Q: The target is a bacterial fermentative D-lactate dehydrogenase: MRITLFSSKTYDRDSFLAANRPHGFELHFLEARLDPDTATLAAGAEVVCPFVNDVLSAPVLEKLAAGGTRLIALRSAGYNHVDLACAQRLGLPVVRVPAYSPHAVAEHTVALILGKGDRFIFRTSS

The starting nanobody, numbered sequentially like the target, is: QVQLVESGGGLVQVGGSLRLSCVVSGSDISNYALGWYRQAPGKRREMVADIYSDGSTDYAGSVKGRFTISRDNAKKTSYLQMNNVKPEDTGVYYCRLIRRRSYWGQGTQVTVSS

Modelled complex:
């Protein structure tokens, strides 16, 4: 399983590498922000972990889905930057992390990834 | 039921042109990405072109400048215009609709002859 982080910092890399050690997921850390031009860099990643300033507009979500993304794990408590209607149309689960420290975010994200593969962790109401 | 039906494949000479069509039934397409993929014998299926709901496009490097993907949302149809074809373009071409899952057509054979 491949996990790609956008807008990553050194503390994201350190925290995610530590949390991932017993699981052995393939981690890719991108300093670039997620936008329509960078979304294709996540091709082949089943999990994408954006941050608060990343843009998850409809075109971005479509590109992630085309590239094989099956889960969006937000490294933020807020989700106003995500087009949830588009995510729902694509059947693309969006989960958020309740903790604000980089270490807690990394541990929570890894724990969510270890959950059952075809279950929605975050659902939009309709 | 969502169905994708490709057409327009066949035999084409090196340097020639061919237009593939994909008609989608059982789904709207206007809010979704559409794609064309291909598979040559003994190779894995590879992306050729994608077109997104906003009309923007992406191409494989091997076809950029020669192939053009387009969509007609009113006709629920995707097109792949193949120009200046090469022997390496030979394969089965598949249409893709990306919704909650990907939907695929059964494919249309393109054979480039010298």
């Amino acid at each position: 399983m491949r996990i790609t982080l956008f807008s990553s910092k050194t503390y994201d890399r350190d925290s995610f590498l530590a949390a991932n050690r017993p699981h052995g997921f393939e981690l890719h850390f991108l300093e670039a922000r997620l936008d329509p031009d960078t979304a294709t860099l996540a091709a082949g990643a089943e999990v994408v972990c954006p941050f608060v300033n990343d843009v998850l507009s409809a075109p971005v979500l479509e590109k992630l889905a085309a590239g094989g993304t099956r889960l969006i794990a937000l490294r933020s408590a807020g989700y106003n930057h995500v087009d949830l209607a588009c995510a729902q149309r694509l059947g693309l689960p969006v989960v958020r992390v309740p903790a604000y420290s980089p270490h807690a975010v990394a541990e929570h994200t890894v724990a969510l990834i270890l959950g059952k593969g075809d279950r929605f962790i975050f659902r939009t109401s309709s | 039921q969502v169905q994708l039906v490709e057409s327009g494949g066949g035999l084409v000479q090196v340097g020639g042109s061919l237009r593939l069509s994909c008609v989608v039934s059982g789904s709207d397409i206007s809010n979704y990405a559409l794609g064309w993929y291909r598979q040559a014998p003994g190779k894995r299926r590879e992306m050729v072109a994608d077109i997104y709901s906003d009309g923007s496009t992406d191409y494989a490097g091997s076809v950029k400048g020669r192939f053009t993907i387009s969509r007609d949302n009113a006709k629920k149809t995707s097109y792949l215009q193949m120009n200046n074809v090469k022997p390496e373009d030979t394969g089965v071409y598949y249409c893709r609709l990306i919704r909650r899952r990907s939907y695929w057509g059964q494919g249309t054979q393109v054979t480039v002859s010298s």

A: All structures and binding effects here are predicted by computation, not measured in a laboratory.

Q: What does S53K + R100Y do to the nanobody?

A: The pair is expected to reduce affinity greatly. In CDR2, Ser53 hydrogen-bonds to the target's Glu62, while in CDR3, Arg100 bonds to the backbone of the target's Gln88 and rests against Leu90 and Gly91. With both replaced, no reliable binding arrangement emerges, and this round cannot separate their effects.

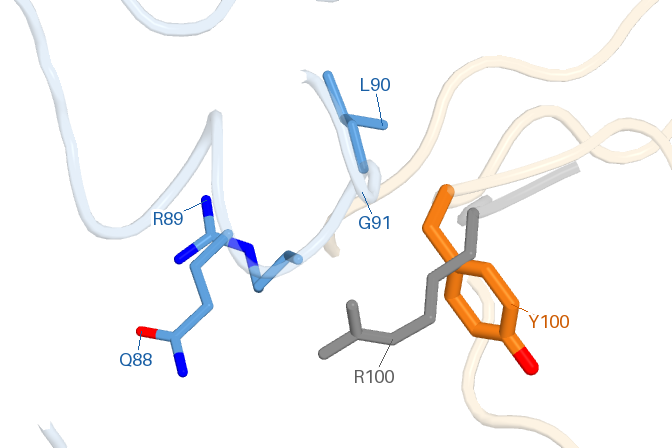
R100Y overlaid on the earlier pose near Gln88 and Leu90, with the old side chain gray, the new orange and target residues blue. Each close-up shows one of several predicted models, with close polar atoms joined by dashes; only those that persist from model to model count as bonds in the text.

Q: What about R99K?

A: It is expected to enhance affinity, and becomes the best design so far. Both side chains are positive and only graze the target's Leu90 from CDR3, so the contacts don't explain the gain.

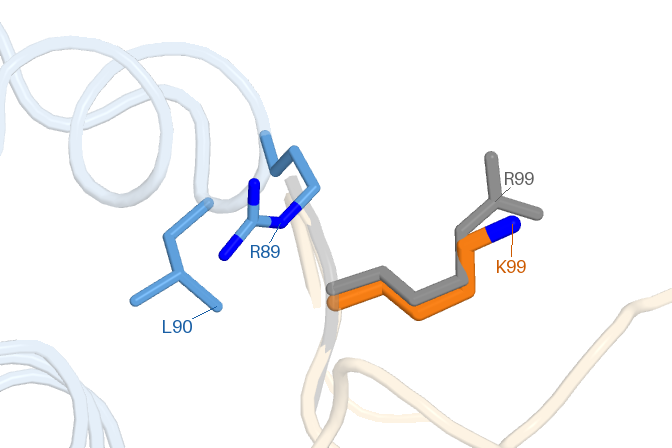
R99K beside the target's Arg89 and Leu90.

Q: How does D54T + R100S compare with that?

A: It is expected to reduce affinity, so Lys99 remains the only edit kept. Thr54 sits against the target's Pro59 as Asp54 does. The short Ser100 loses arginine's hydrogen bond and merely brushes the target's Leu90 and Gly91, though either edit could be responsible.

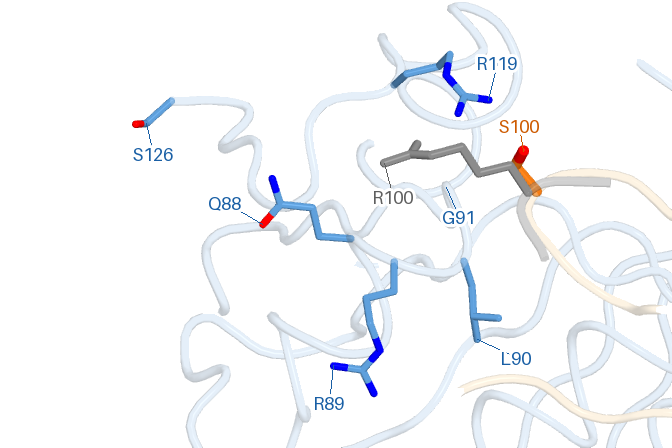
R100S near the target's Gln88, Leu90 and Gly91.

Q: And S53T + I98D?

A: A large reduction in affinity is expected, with no dependable pose. The binder's Ile98 normally covers the target's helical Ala65 and Ala66, whose methyl groups suit a hydrophobic partner. Burying aspartate there could be costly, but threonine's extra methyl might also disturb the bonds to the target's Glu62.

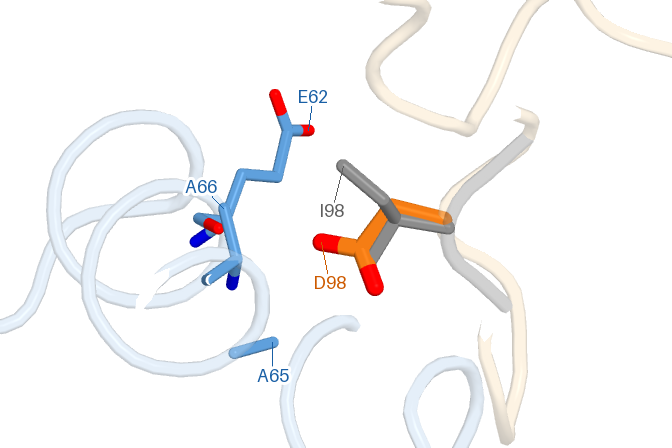
I98D overlaid on the earlier pose near the target's Glu62, Ala65 and Ala66.

Q: What happens with N31L?

A: This edit is expected to reduce affinity sharply. Asn31, in CDR1, lies against the target's Arg89, and with leucine the complex cannot be modelled with confidence. A small polar side chain may suit that charged neighbor better than a hydrophobic one.

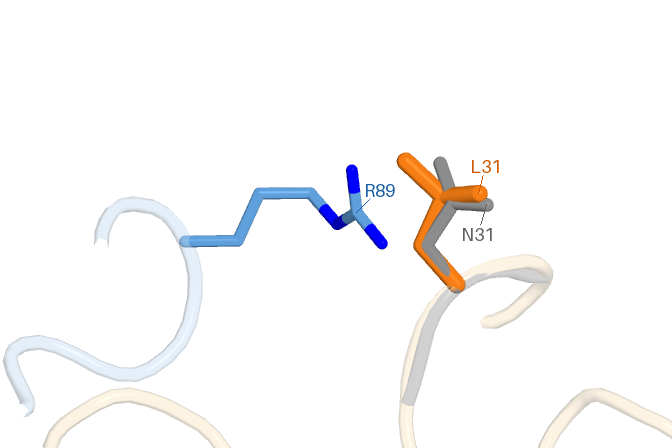
N31L overlaid on the earlier pose beside the target's Arg89.

Q: How does Y32W + R96K fare?

A: It too is expected to reduce affinity greatly. The binder's Tyr32 lies against the target's Arg89 and Leu90, while Arg96 in CDR3 touches the target's Ala66 and hydrogen-bonds to its backbone. Tryptophan is bulkier and lysine has less reach; either might explain why no convincing pose remains.

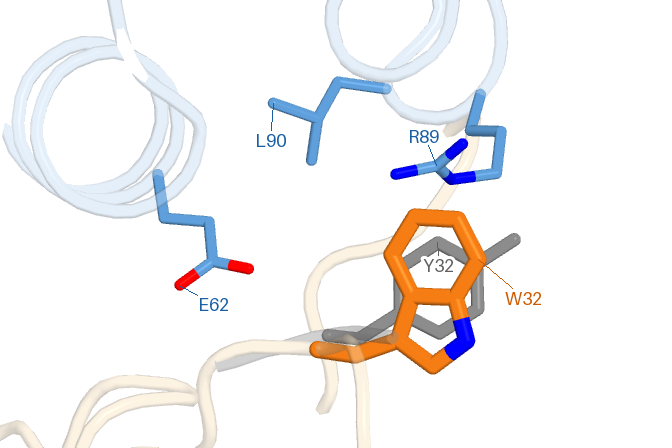
Y32W near the target's Glu62, Arg89 and Leu90.

Q: What about Y32N + D54E?

A: The expected result is a steep reduction in affinity. Asparagine removes the ring that meets the target's Arg89 and Leu90, and glutamate lengthens the side chain beside its Pro59. The placement becomes uncertain, and neither edit can be singled out.

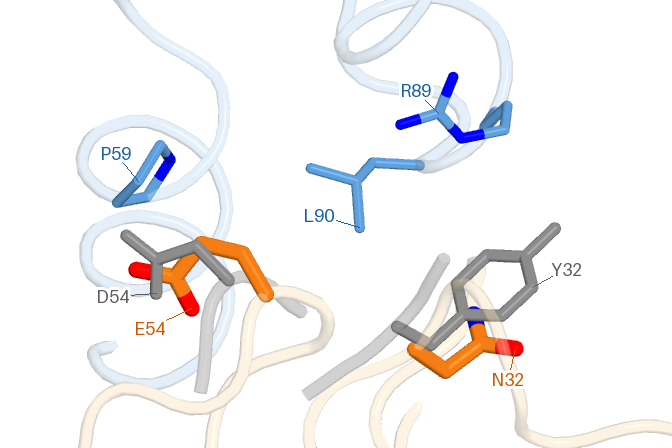
Y32N + D54E near the target's Pro59, Arg89 and Leu90.

Q: And R96L alone?

A: It is expected to reduce affinity heavily, leaving no trustworthy pose. Leucine could sit against an alanine, but its side chain cannot hydrogen-bond to the backbone of the target's Ala66. That suggests arginine's reach and polar tip both matter.

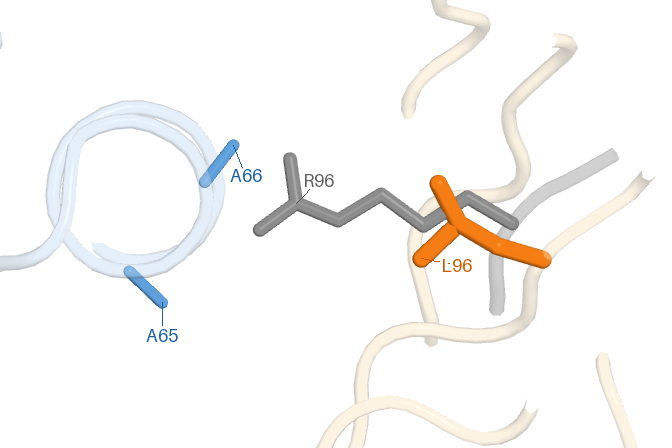
R96L beside the target's Ala65 and Ala66.

Q: What does N31S + D50N do?

A: This pair is expected to enhance affinity, and joins Lys99 in the best design so far. Ser31 meets the target's Arg89 just as asparagine does. In CDR2, Asp50 has no steady target contact, whereas Asn50 lightly touches the target's Ala66. Removing a charge near that nonpolar residue may help, though this round doesn't isolate it.

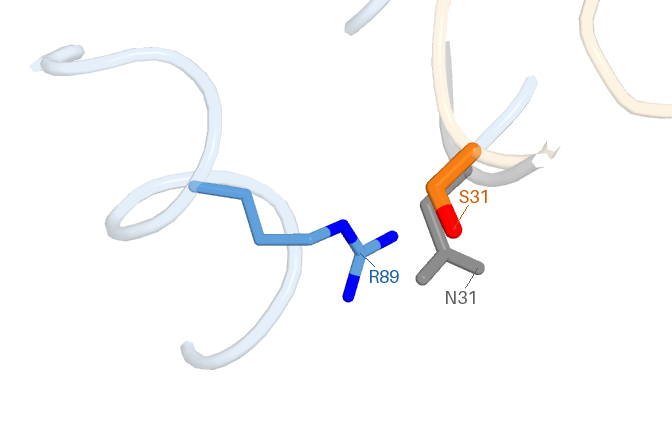
N31S beside the target's Arg89.

Q: How about Y52S?

A: Affinity is expected to be greatly reduced. Tyr52's ring, in CDR2, lies against the target's Glu62 and Lys63, while serine touches Pro59 instead. The binder's Asp58 gains contact with the target's Thr40 and a salt bridge to Lys63, which apparently cannot replace the ring's broad surface.

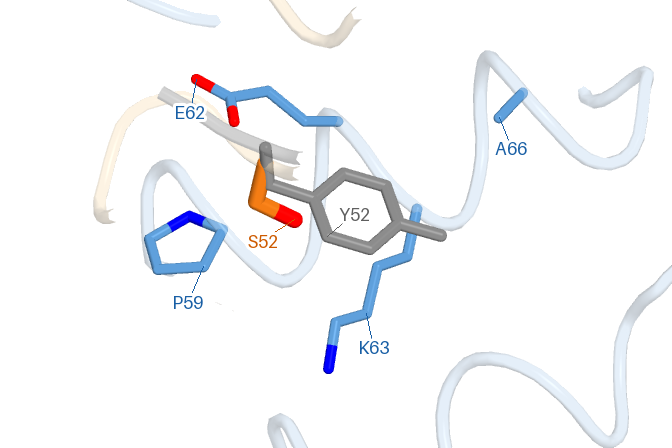
Y52S near the target's Pro59, Glu62 and Lys63.

Q: And Y32R?

A: A large reduction in affinity is expected. Arg32 hydrogen-bonds to the backbone of the target's Arg89 but gives up tyrosine's packing against Arg89 and Leu90. The binder's Ile98 also loses the target's Ala65, so the new bond seems to come at the cost of fit elsewhere.

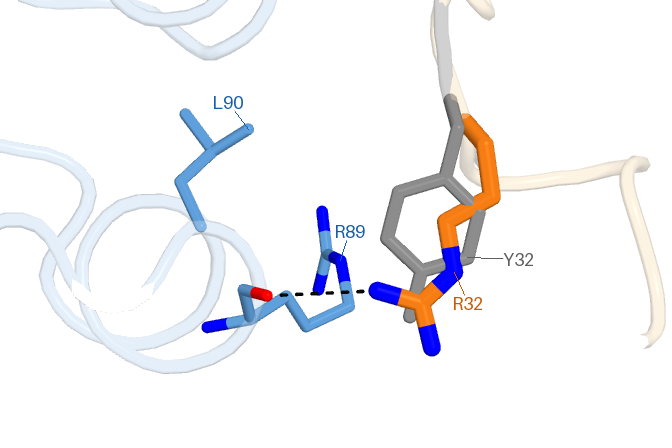
Y32R beside the target's Arg89 and Leu90.

Q: What does the reversal S31N show?

A: It is expected to leave affinity about the same, and Ser31 stays. Both residues rest against the target's Arg89. Since Asn50 is present either way, D50N is the likelier source of that pair's gain.

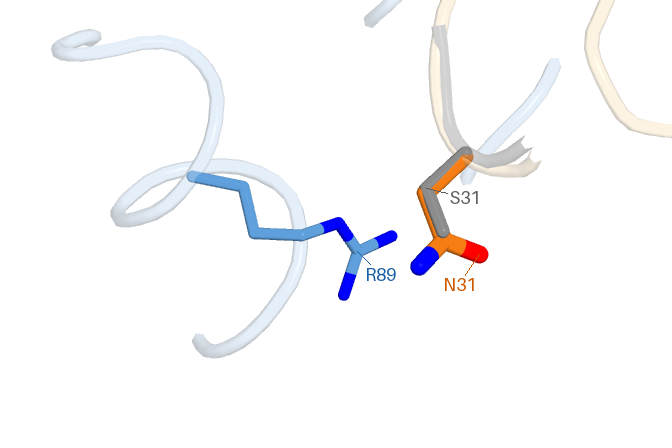
S31N beside the target's Arg89.

Q: What happens with Y52G?

A: It is expected to reduce affinity severely, and no clear pose is found. Glycine leaves no side chain to cover the target's Glu62 and Lys63. Together with the serine result, this suggests the position needs bulk.

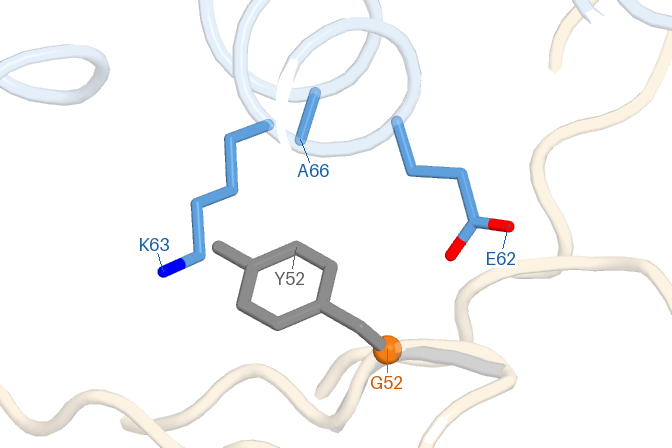
Y52G overlaid on the earlier pose near the target's Glu62, Lys63 and Ala66.

Q: And Y32K?

A: Little change in affinity is expected, and it is not kept. Lys32 leaves the target's Arg89 and Leu90 and only skims Glu62. Meanwhile the binder's Ala33 settles against Glu62 and its Lys99 against Leu90, while its Arg100 loses Gln88 and Leu90 and nears the target's positive Arg70. The new packing may offset the losses, so the ring is not indispensable.

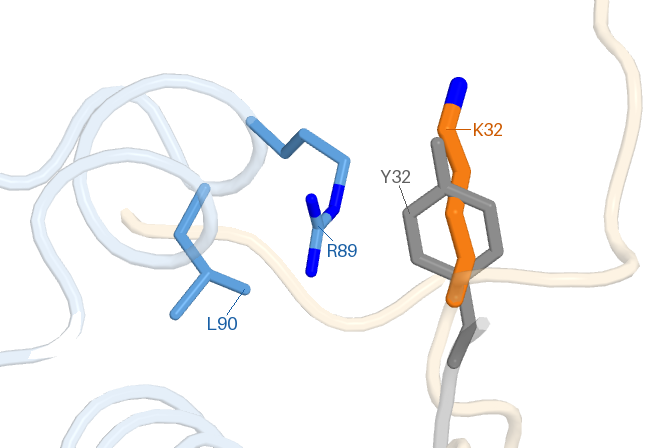
Y32K near the target's Arg89 and Leu90.

Q: How does Y52F + R96N fare?

A: Together they are expected to reduce affinity greatly, with no credible pose. Phenylalanine keeps a ring for the target's Glu62 and Lys63, but asparagine may be too short to reach the backbone of Ala66. Losing Arg96 is a plausible cause, though the missing hydroxyl could also count.

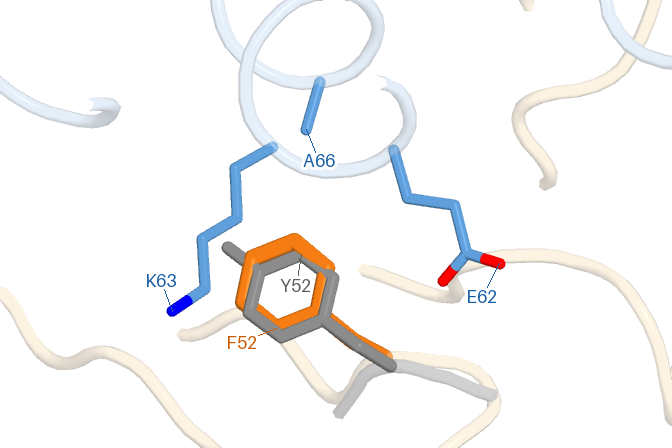
Y52F near the target's Glu62, Lys63 and Ala66.

Q: What about S31R + S53A?

A: This combination is expected to reduce affinity substantially. Arg31 still touches the target's Arg89, but brings two positive charges together. Ala53 keeps the backbone hydrogen bond to the target's Glu62 and loses the one from serine's hydroxyl. The pose shifts, and the binder's Asp54 leaves the target's Pro59. Both edits may contribute.

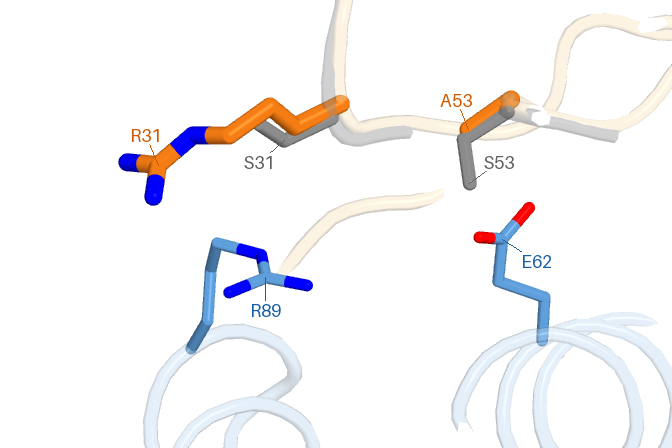
S31R + S53A near the target's Glu62 and Arg89.

Q: And R100Y by itself?

A: Affinity is expected to stay roughly unchanged, so Arg100 is retained. Tyrosine loses the bond to the target's Gln88 and only brushes Arg89, Leu90 and Gly91. That bond seems dispensable, which points toward S53K as the problem in round one, although the surrounding sequence now differs.

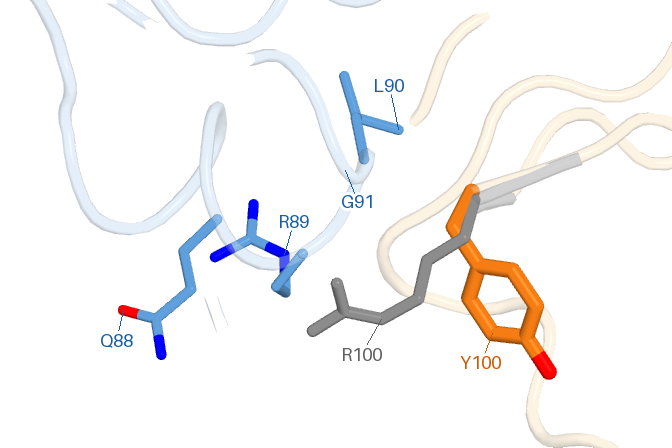
R100Y near the target's Gln88, Arg89, Leu90 and Gly91.

Q: What does S56Q + R96Y do?

A: It is expected to reduce affinity by a wide margin, with no settled pose. Ser56, in CDR2, only grazes the target's Lys63, whereas Arg96 bonds to the backbone of Ala66. A rigid ring probably cannot reproduce that geometry, although glutamine's share is unknown.

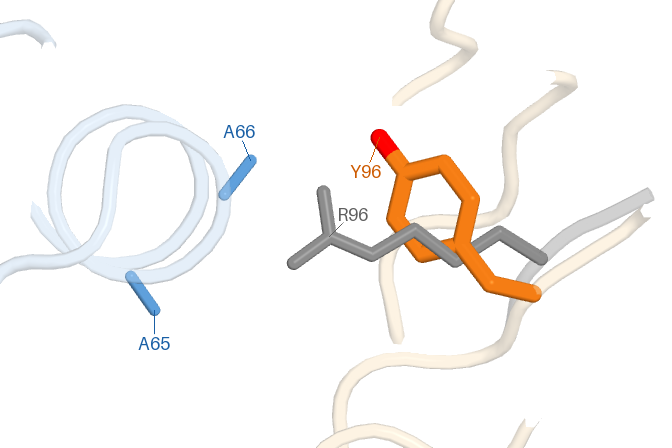
R96Y beside the target's Ala65 and Ala66.

Q: And A33G + K99R?

A: The pair is expected to enhance affinity and is carried forward. Gly33 in CDR1, like alanine, hardly touches the target's Glu62, but Arg99 now rests against Leu90. The binder's Ser31 gains a backbone hydrogen bond to the target's Arg89, and its Arg96 bonds to the backbone of Ala65. Its Arg100 loses the Gln88 bond and Leu90 packing, and approaches the target's like-charged Arg70. Since lysine is favored at 99 in round two, glycine may let the loops settle differently, but neither edit is isolated.

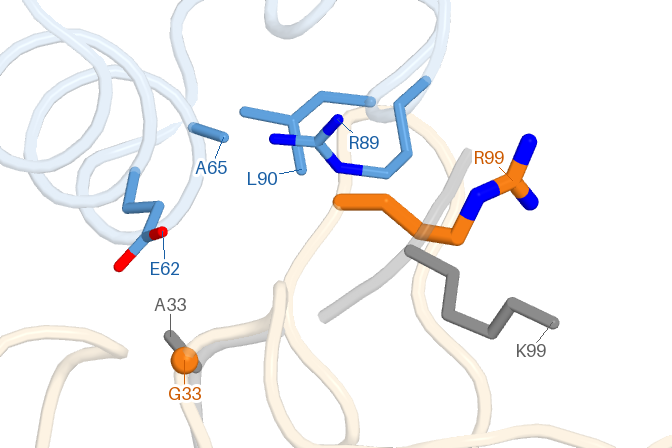
A33G + K99R near the target's Glu62, Ala65, Arg89 and Leu90.

Q: Which design is best overall?

A: The one carrying N31S + A33G + D50N, with position 99 back to arginine. Its interface is confidently modelled, and it is expected to enhance affinity greatly over the start: QVQLVESGGGLVQVGGSLRLSCVVSGSDISSYGLGWYRQAPGKRREMVANIYSDGSTDYAGSVKGRFTISRDNAKKTSYLQMNNVKPEDTGVYYCRLIRRRSYWGQGTQVTVSS

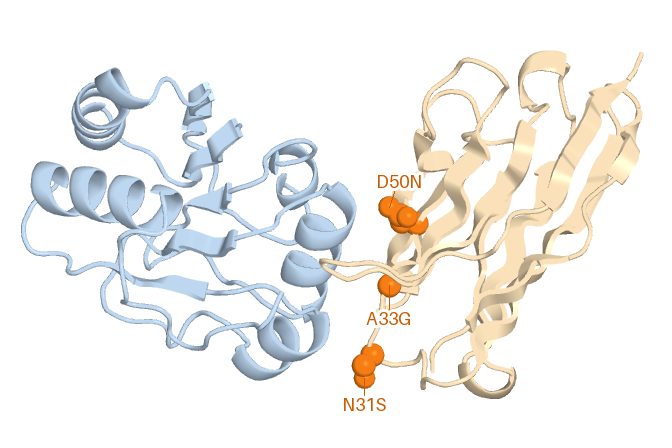
The final complex, with the target pale blue, the binder pale orange and side chains that differ from the start as orange spheres.

Q: What does this target want from a binder?

A: The predictions favor a large ring at binder position 52 against the target's Glu62 and Lys63, and serine at 53 bonding to Glu62. They favor arginine at 96, reaching the backbone of Ala65 and Ala66, and hydrophobic Ile98 covering those alanines. The support for Ser53 and Ile98 comes from contacts and paired edits.

Beside the target's Arg89 and Leu90, they favor a small polar residue at binder position 31 and tyrosine at 32, though lysine is tolerated there. Neutral Asn50 looks helpful, as does Gly33 together with Arg99, while position 100 accepts arginine or tyrosine.

They argue against shrinking Tyr52, replacing Arg96, or placing leucine at 31 or arginine at 32, and, less certainly, against charged side chains at 31, 53 or 98.